# Tuning a minibinder against CheW

The target is the bacterial chemotaxis protein CheW: MKSVIFTLGDKEYGVDISEVREVIRLRPITRIPDTADFVEGVISLRGKVVPLINLRVRLGMDKTVLPKTGRIIITRVDSHSVGVIVDSVADVVSLDQASVTPPDEMLKDAEYLVGVARIGERLIIMTDIGKLLRGDIGSHIKKVHDRVEIRKKE

The starting design is a 66-residue minibinder: MSPEEEEEFSERLEELLEKGTEEEVEAILQEYREYGFEPINLEILAAMFPKNKVLISFVEKYGYNQ

This is the structural model for those sequences.
Amino acid sequence: MKSVIFTLGDKEYGVDISEVREVIRLRPITRIPDTADFVEGVISLRGKVVPLINLRVRLGMDKTVLPKTGRIIITRVDSHSVGVIVDSVADVVSLDQASVTPPDEMLKDAEYLVGVARIGERLIIMTDIGKLLRGDIGSHIKKVHDRVEIRKKE
Amino acid sequence: MSPEEEEEFSERLEELLEKGTEEEVEAILQEYREYGFEPINLEILAAMFPKNKVLISFVEKYGYNQ
Repeated sequence: MKSVIFTLGDKEYGVDISEVREVIRLRPITRIPDTADFVEGVISLRGKVVPLINLRVRLGMDKTVLPKTGRIIITRVDSHSVGVIVDSVADVVSLDQASVTPPDEMLKDAEYLVGVARIGERLIIMTDIGKLLRGDIGSHIKKVHDRVEIRKKE
Repeated sequence: MSPEEEEEFSERLEELLEKGTEEEVEAILQEYREYGFEPINLEILAAMFPKNKVLISFVEKYGYNQ
């Protein structure tokens, strides 16, 4: 099983490669008024509007200027694409399922943070993007899609 | 490459990865790499089209974990 490794701050996170459609560089983002603070805005990708989630903000980290190494992970877990903004994308690694331990109290805040894997000296915080998109974040994403779909038809 | 050109390219790429000849697949993968798409996306494409042997060989040669 392969995972895409990305960073937020000084920590590494993993997402199952099957939940990722592609990784793209940051590009100009169209802000949408009256959205949650973790909704950065939208971009256009292949004729579709893709809402962007600032995962650093969602996890309660300091909001900073997005670094030039910043990337957008485009998901494929639902019928609508959603982008997740991360500080960088490090690599793809193979993970042994048996090496993933349950989250400790530092990870208890979000059900989409599902455990910790060790690869040599690296500790990888594993994520479930499907849970991310179906929880509270999902309702905010749907709201953005609905507002943009109306404009697109005009 | 404009957003419209990227969109058209991405559609052609996926079609060829699914139905293209080995020669067509090789050519479009070289084009993909030359346009400066993120190298990690080769690993992601391999996950999407795990039966495409030309793609798998290409990823082994130019993949992100090399």

The site on CheW combines a hydrophobic patch (V4, I17, V20, V23, V89, V92) with charged residues, including R21, E22, R25, R46 and R71. The binder faces it with helix 1, helix 3 and the loop carrying position 38. All structures and effects here are computed, with none measured by experiment.

Each mutant is built on the running best, initially the starting design, and compared with it. Changed positions always belong to the binder.

## The loop and helix 3

What happens with E to L at position 6 and E to Y at position 38?

Prediction: The mutant underperforms in silico. No reliable pose emerges. Binder E6 had no steady contact, but E38 formed salt bridges with target R25 and R71, which neutral tyrosine cannot replace.

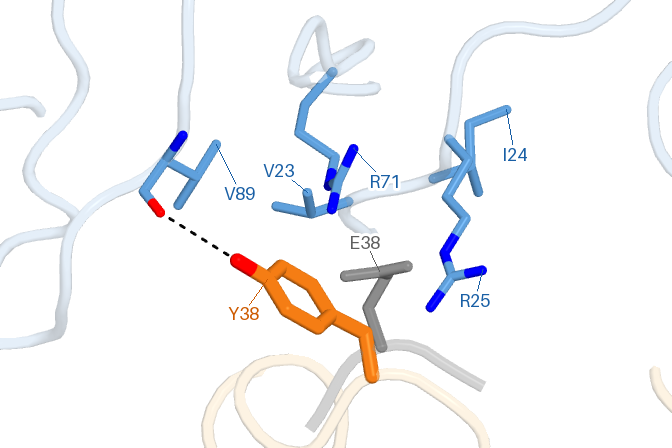
E to Y at position 38 near target R25 and R71, with the old side chain gray, the new one orange and target residues blue. In every panel, a dashed line is a polar contact in that particular model; some don't hold up in repeat predictions, and the text doesn't count them.

How about Y to F at position 32 and M to R at position 48?

Prediction: Predicted binding is improved, making this the running best. Position 32, in helix 2, has no steady target contact either way. Position 48 switches from target R76 to R21, placing two positive charges together, so the contacts don't readily explain the gain.

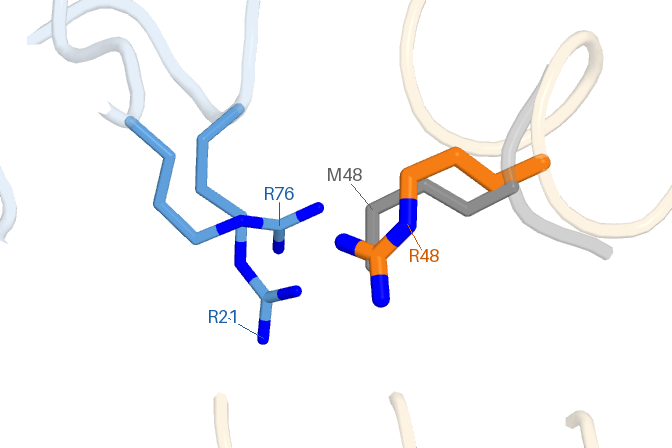
M to R at position 48, with target R21 and R76.

What follows from I to R at position 40 and R to F at position 48?

Prediction: Predicted affinity decreases sharply. The complex cannot be modelled with confidence. Binder I40 sat against target V23, V89 and V92, probably a poor home for a charge, though the change at 48 may also contribute.

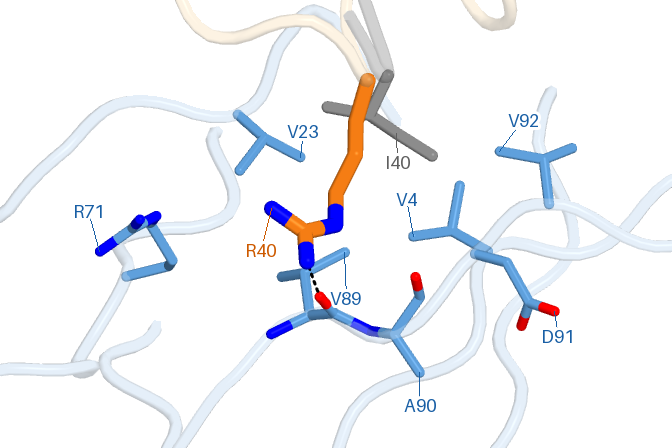
I to R at position 40, with target V23, V89 and V92.

What about E to S at position 11, E to W at 14 and I to L at 44?

Prediction: The predicted effect is negative. The pose is again uncertain. Binder E14 had paired with target R21, and I44 had rested on target I17, V20 and E22; disturbing either could matter.

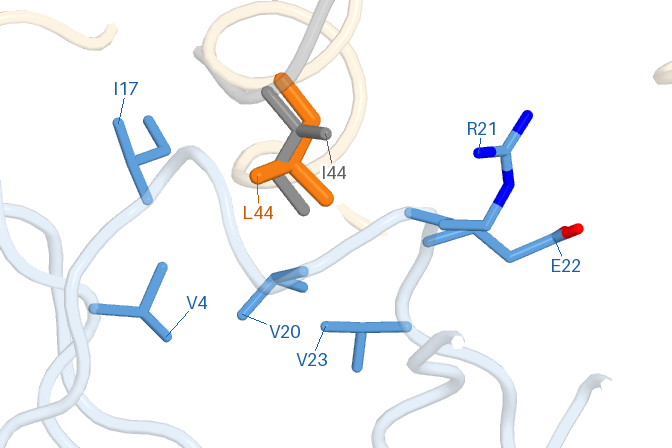
I to L at position 44, with target I17, V20 and E22.

And E to K at position 11 with E to M at position 43?

Prediction: This is expected to be a weaker binder. Position 11 still makes no steady contact. Methionine keeps touching target V92 but gives up the salt bridge to target K2, while binder I40 loses target V89.

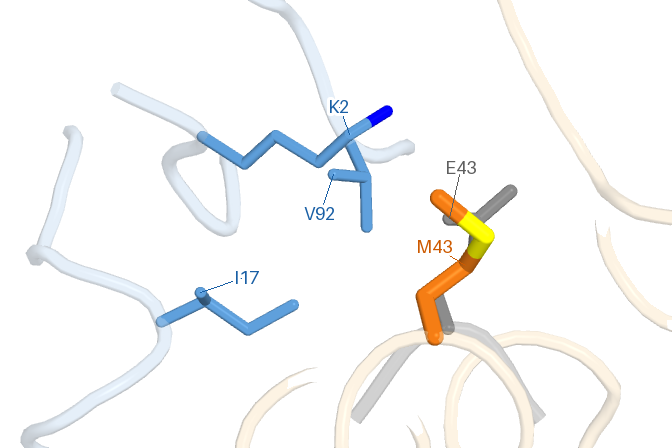
E to M at position 43, with target K2 and V92.

## Helix 1 and the hydrophobic patch

What comes of P to W at position 3 and E to T at position 11?

Prediction: The mutant outperforms in silico and becomes the running best. Proline only grazed target R27, whereas the broad tryptophan ring lies against R25, R27 and P28, a plausible source of the gain. Binder T11 just brushes target R46.

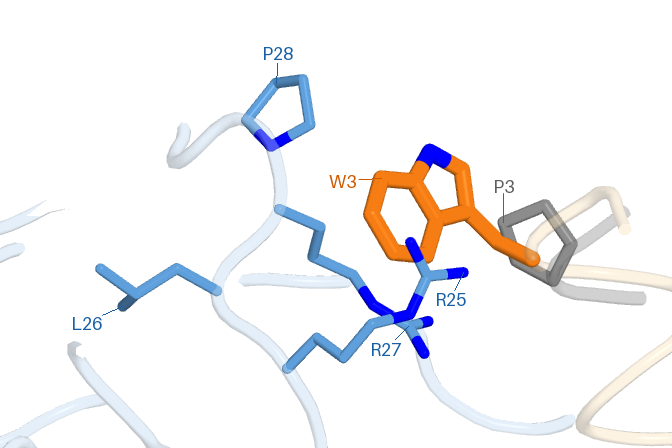
P to W at position 3, with target R25, R27 and P28.

What if we combine E to D at position 7, I to V at 40 and A to V at 47?

Prediction: Predicted affinity increases, and all three changes carry forward. The shorter side chains at 7 and 40 keep their partners, while binder V47 reaches target S18 as well as I17. New hydrogen bonds join binder S10 to target R46 and binder R48 to the target's R21 backbone, suggesting a snugger fit.

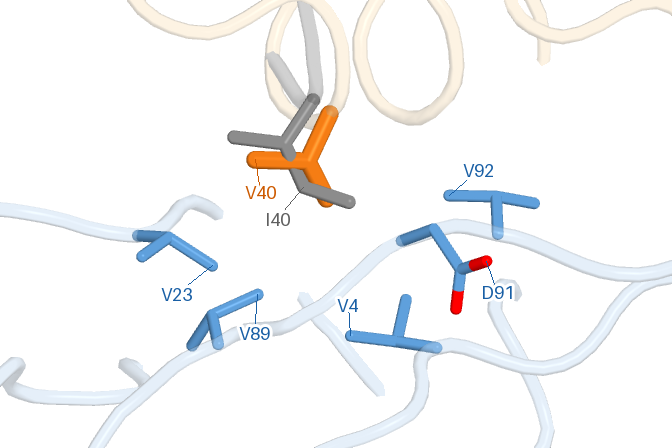
I to V at position 40, with target V4, V23, V89 and V92.

How do M to I at position 1, S to P at 10 and V to L at 47 fare?

Prediction: Predicted binding is reduced. Position 1 loses its backbone hydrogen bond to target R25, and leucine loses target S18. Proline cannot keep serine's hydrogen bond to target R46 and may also distort helix 1.

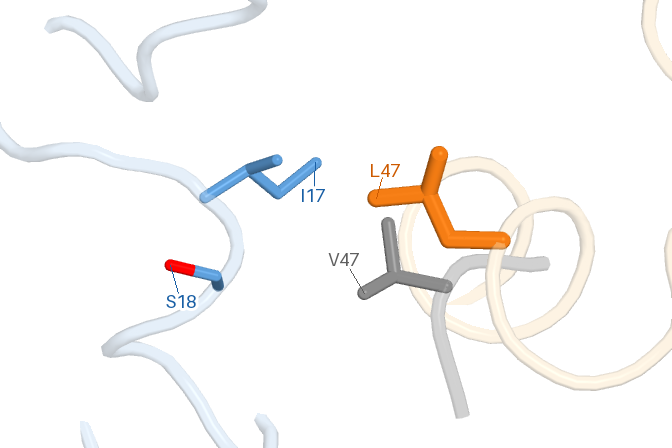
V to L at position 47, with target I17 and S18.

What about E to Y at position 6 and S to D at position 10?

Prediction: The predicted effect is strongly negative. Tyrosine forfeits a salt bridge to target R25. Aspartate gains one with target R46 but sits near target E22, where repulsion may offset it.

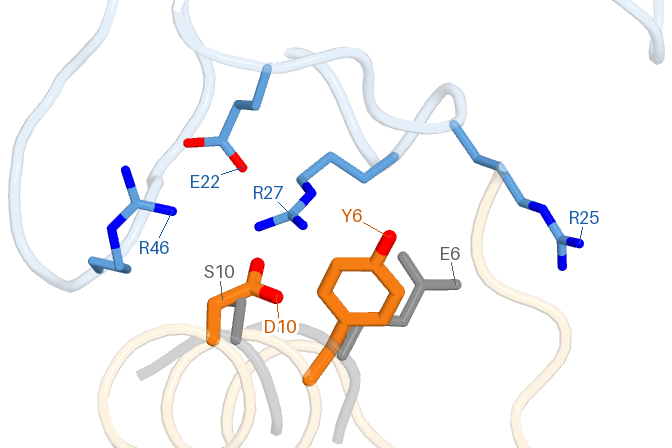
S to D at position 10 and E to Y at position 6, with target E22, R25, R27 and R46.

What happens with D to E at position 7, E to S at 43 and I to L at 44?

Prediction: This is expected to be a much weaker binder. Position 7 keeps its contacts, but serine drops the salt bridge to target K2 and leucine loses target R21. Leucine branches farther from the backbone than isoleucine and may fit this surface less well.

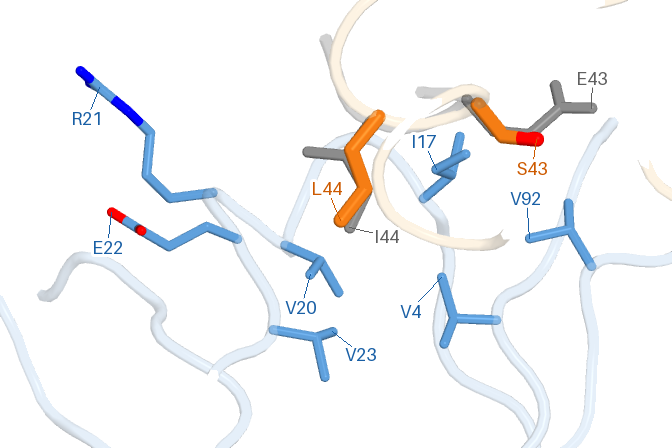
I to L at position 44 and E to S at position 43, with target I17, R21 and V92.

## Helix 3 and its neighbours

How about E to Q at position 38, N to Y at 41 and V to H at 47?

Prediction: Predicted affinity decreases. Histidine still meets target I17 and S18, but glutamine loses the salt bridge to target R71, and tyrosine loses the hydrogen bond to the target's V23 backbone. Those polar losses are the likelier causes.

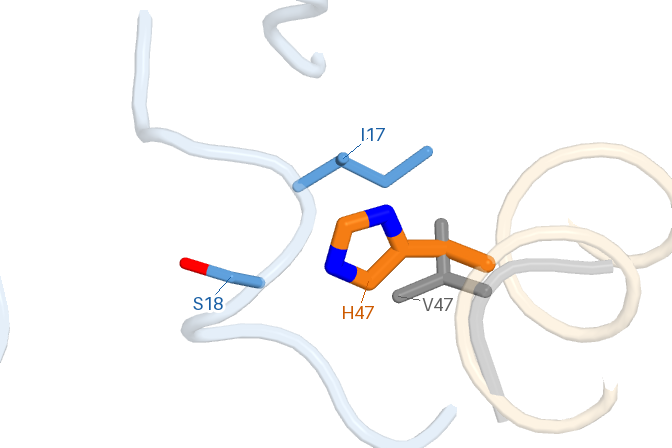
V to H at position 47, with target I17 and S18.

What follows from T to Y at position 11 and V to I at position 40?

Prediction: The mutant underperforms in silico. Tyrosine settles against target R46, but isoleucine, despite its extra carbon, loses target V89. Binder W3 also leaves target S44.

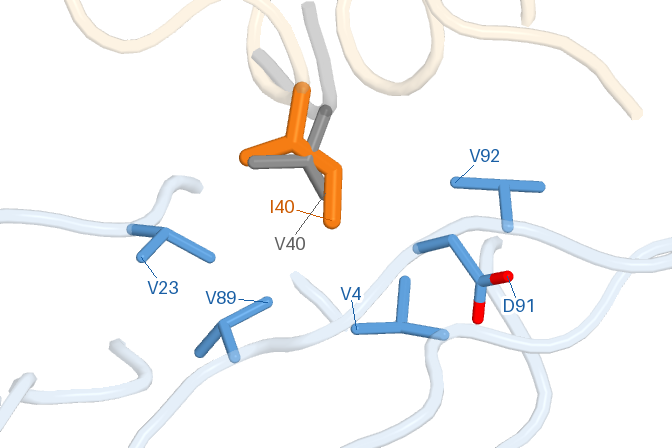
V to I at position 40, with target V4, V23, V89 and V92.

And T to D at position 11, V to I at 40 and E to P at 43?

Prediction: Predicted binding is essentially unchanged, so the running best stays. Aspartate gains a salt bridge to target R46, while proline loses the one to target K2, perhaps cancelling out. Isoleucine trades target V4 for D91, and is evidently tolerated in this combination.

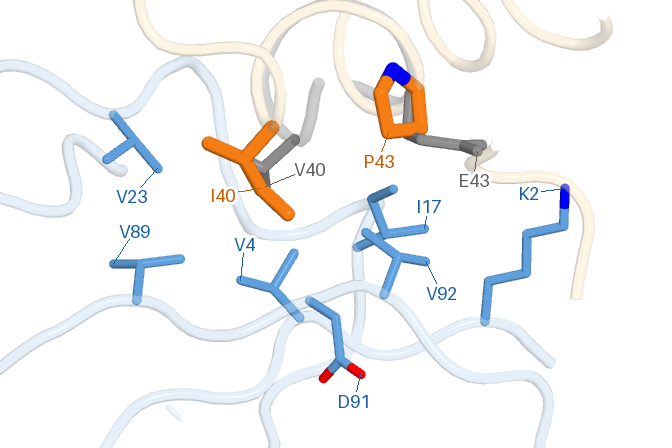
V to I at position 40 and E to P at position 43, with target K2, V4, D91 and V92.

What comes of E to D at position 14 and N to S at position 41?

Prediction: The predicted effect is negative. Aspartate escapes the like charge of target E22 but scarcely reaches target R21. Serine appears too short to keep asparagine's hydrogen bond to the target's V23 backbone.

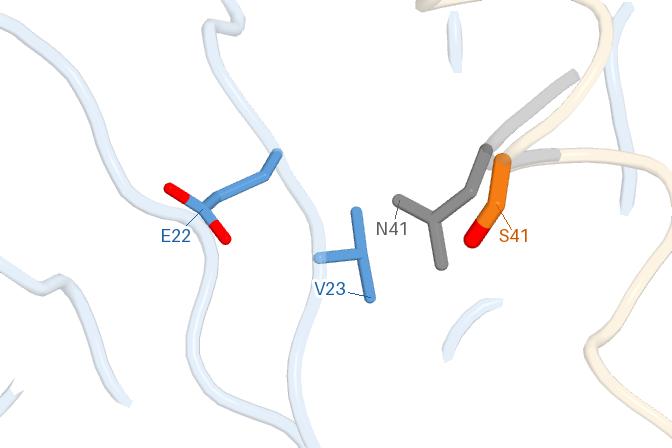
N to S at position 41, with target E22 and V23.

What about N to H at position 41 and I to V at position 44?

Prediction: Predicted binding is reduced. Histidine preserves the hydrogen bond to target V23, while the smaller valine loses target R21 and E22. That points toward position 44, without isolating it.

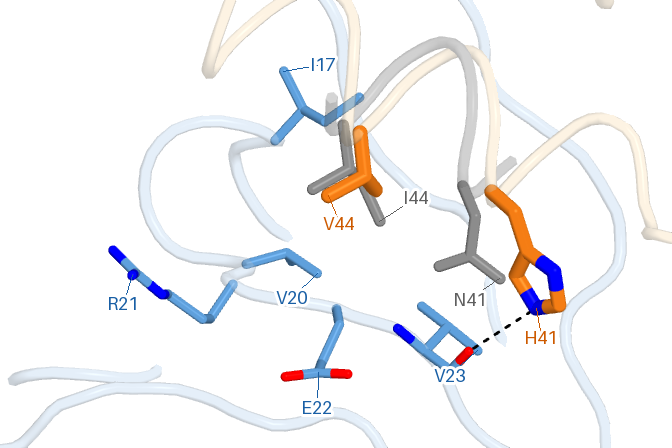
I to V at position 44 and N to H at position 41, with target R21, E22 and V23.

## The charged rim

What if we combine W to P at position 3, E to L at 43 and V to I at 59?

Prediction: The predicted effect is positive, and this becomes the running best. Proline keeps only target R27, and leucine stays on target V92 without the K2 salt bridge. Binder I59, in helix 4, has no steady contact. New salt bridges, from binder E6 to target R27 and binder E14 to target R46, may outweigh the losses.

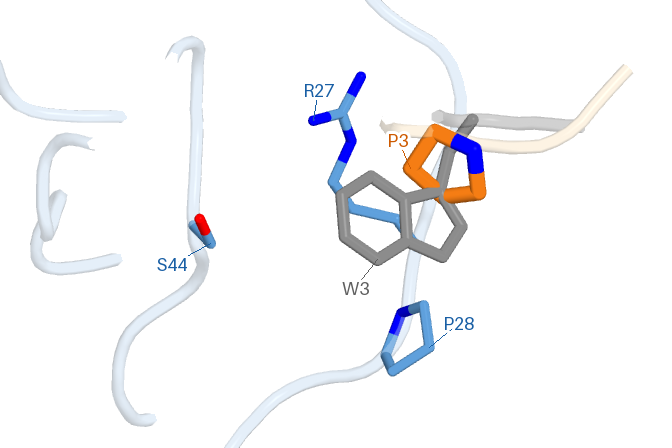
W to P at position 3, with target R27, P28 and S44.

How do S to K at position 10 and E to A at position 38 fare?

Prediction: This is expected to be a weaker binder. Lysine pairs with target E22 and hydrogen bonds to the target's V23 backbone. However, alanine abandons target R71 and binder E6 loses target R25, which plausibly costs more.

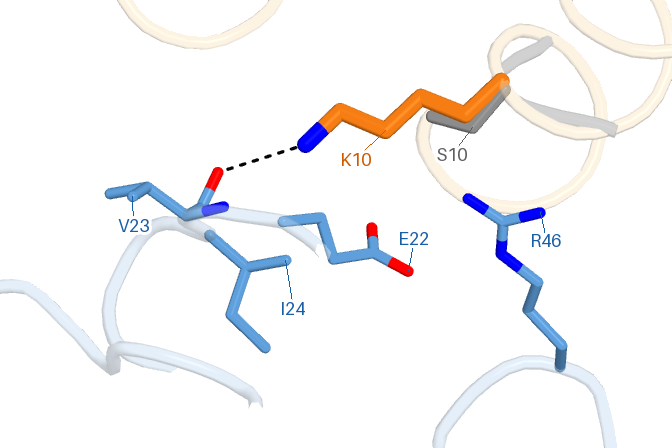
S to K at position 10, with target E22 and V23.

## What CheW asks of a binder

The overall best design is: MSPEEEDEFSTRLEELLEKGTEEEVEAILQEFREYGFEPVNLLILAVRFPKNKVLISFIEKYGYNQ

It keeps Y to F at position 32, M to R at 48, E to T at 11, E to D at 7, I to V at 40, A to V at 47, E to L at 43 and V to I at 59; position 3 is back to proline. Its interface is confidently modelled, and it is expected to be a much stronger binder than the start.

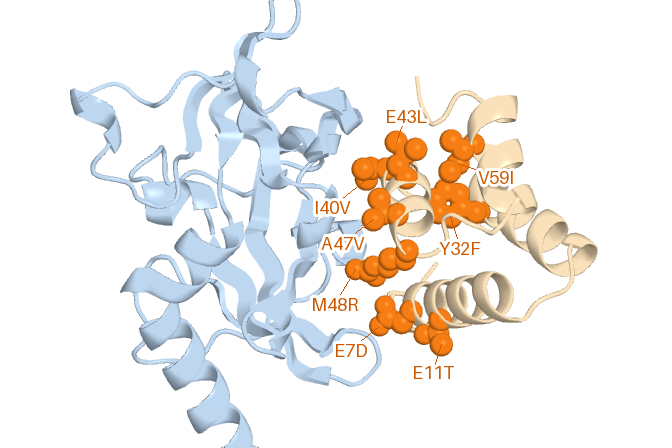
The final complex, with the target pale blue, the binder pale orange and side chains that differ from the start as orange spheres.

Every mutant combines changes, so individual preferences are inferences. The predictions favor aliphatic side chains on helix 3: binder V40 among the target's valines, L43 on target V92, and I44 and V47 against target I17. Binder N41 adds a hydrogen bond to the target's V23 backbone.

Around this core, they favor acids facing arginines: binder E6 with target R25 and R27, D7 with target R27, E14 with target R21 and R46, and E38 with target R71. Binder R48 is retained despite its like-charged neighbour, while a large ring at position 3 and the salt bridge to target K2 both look dispensable.

The predictions argue against arginine at binder position 40, leucine or valine at 44, proline or a charge at 10, and replacing E6, E38 or N41.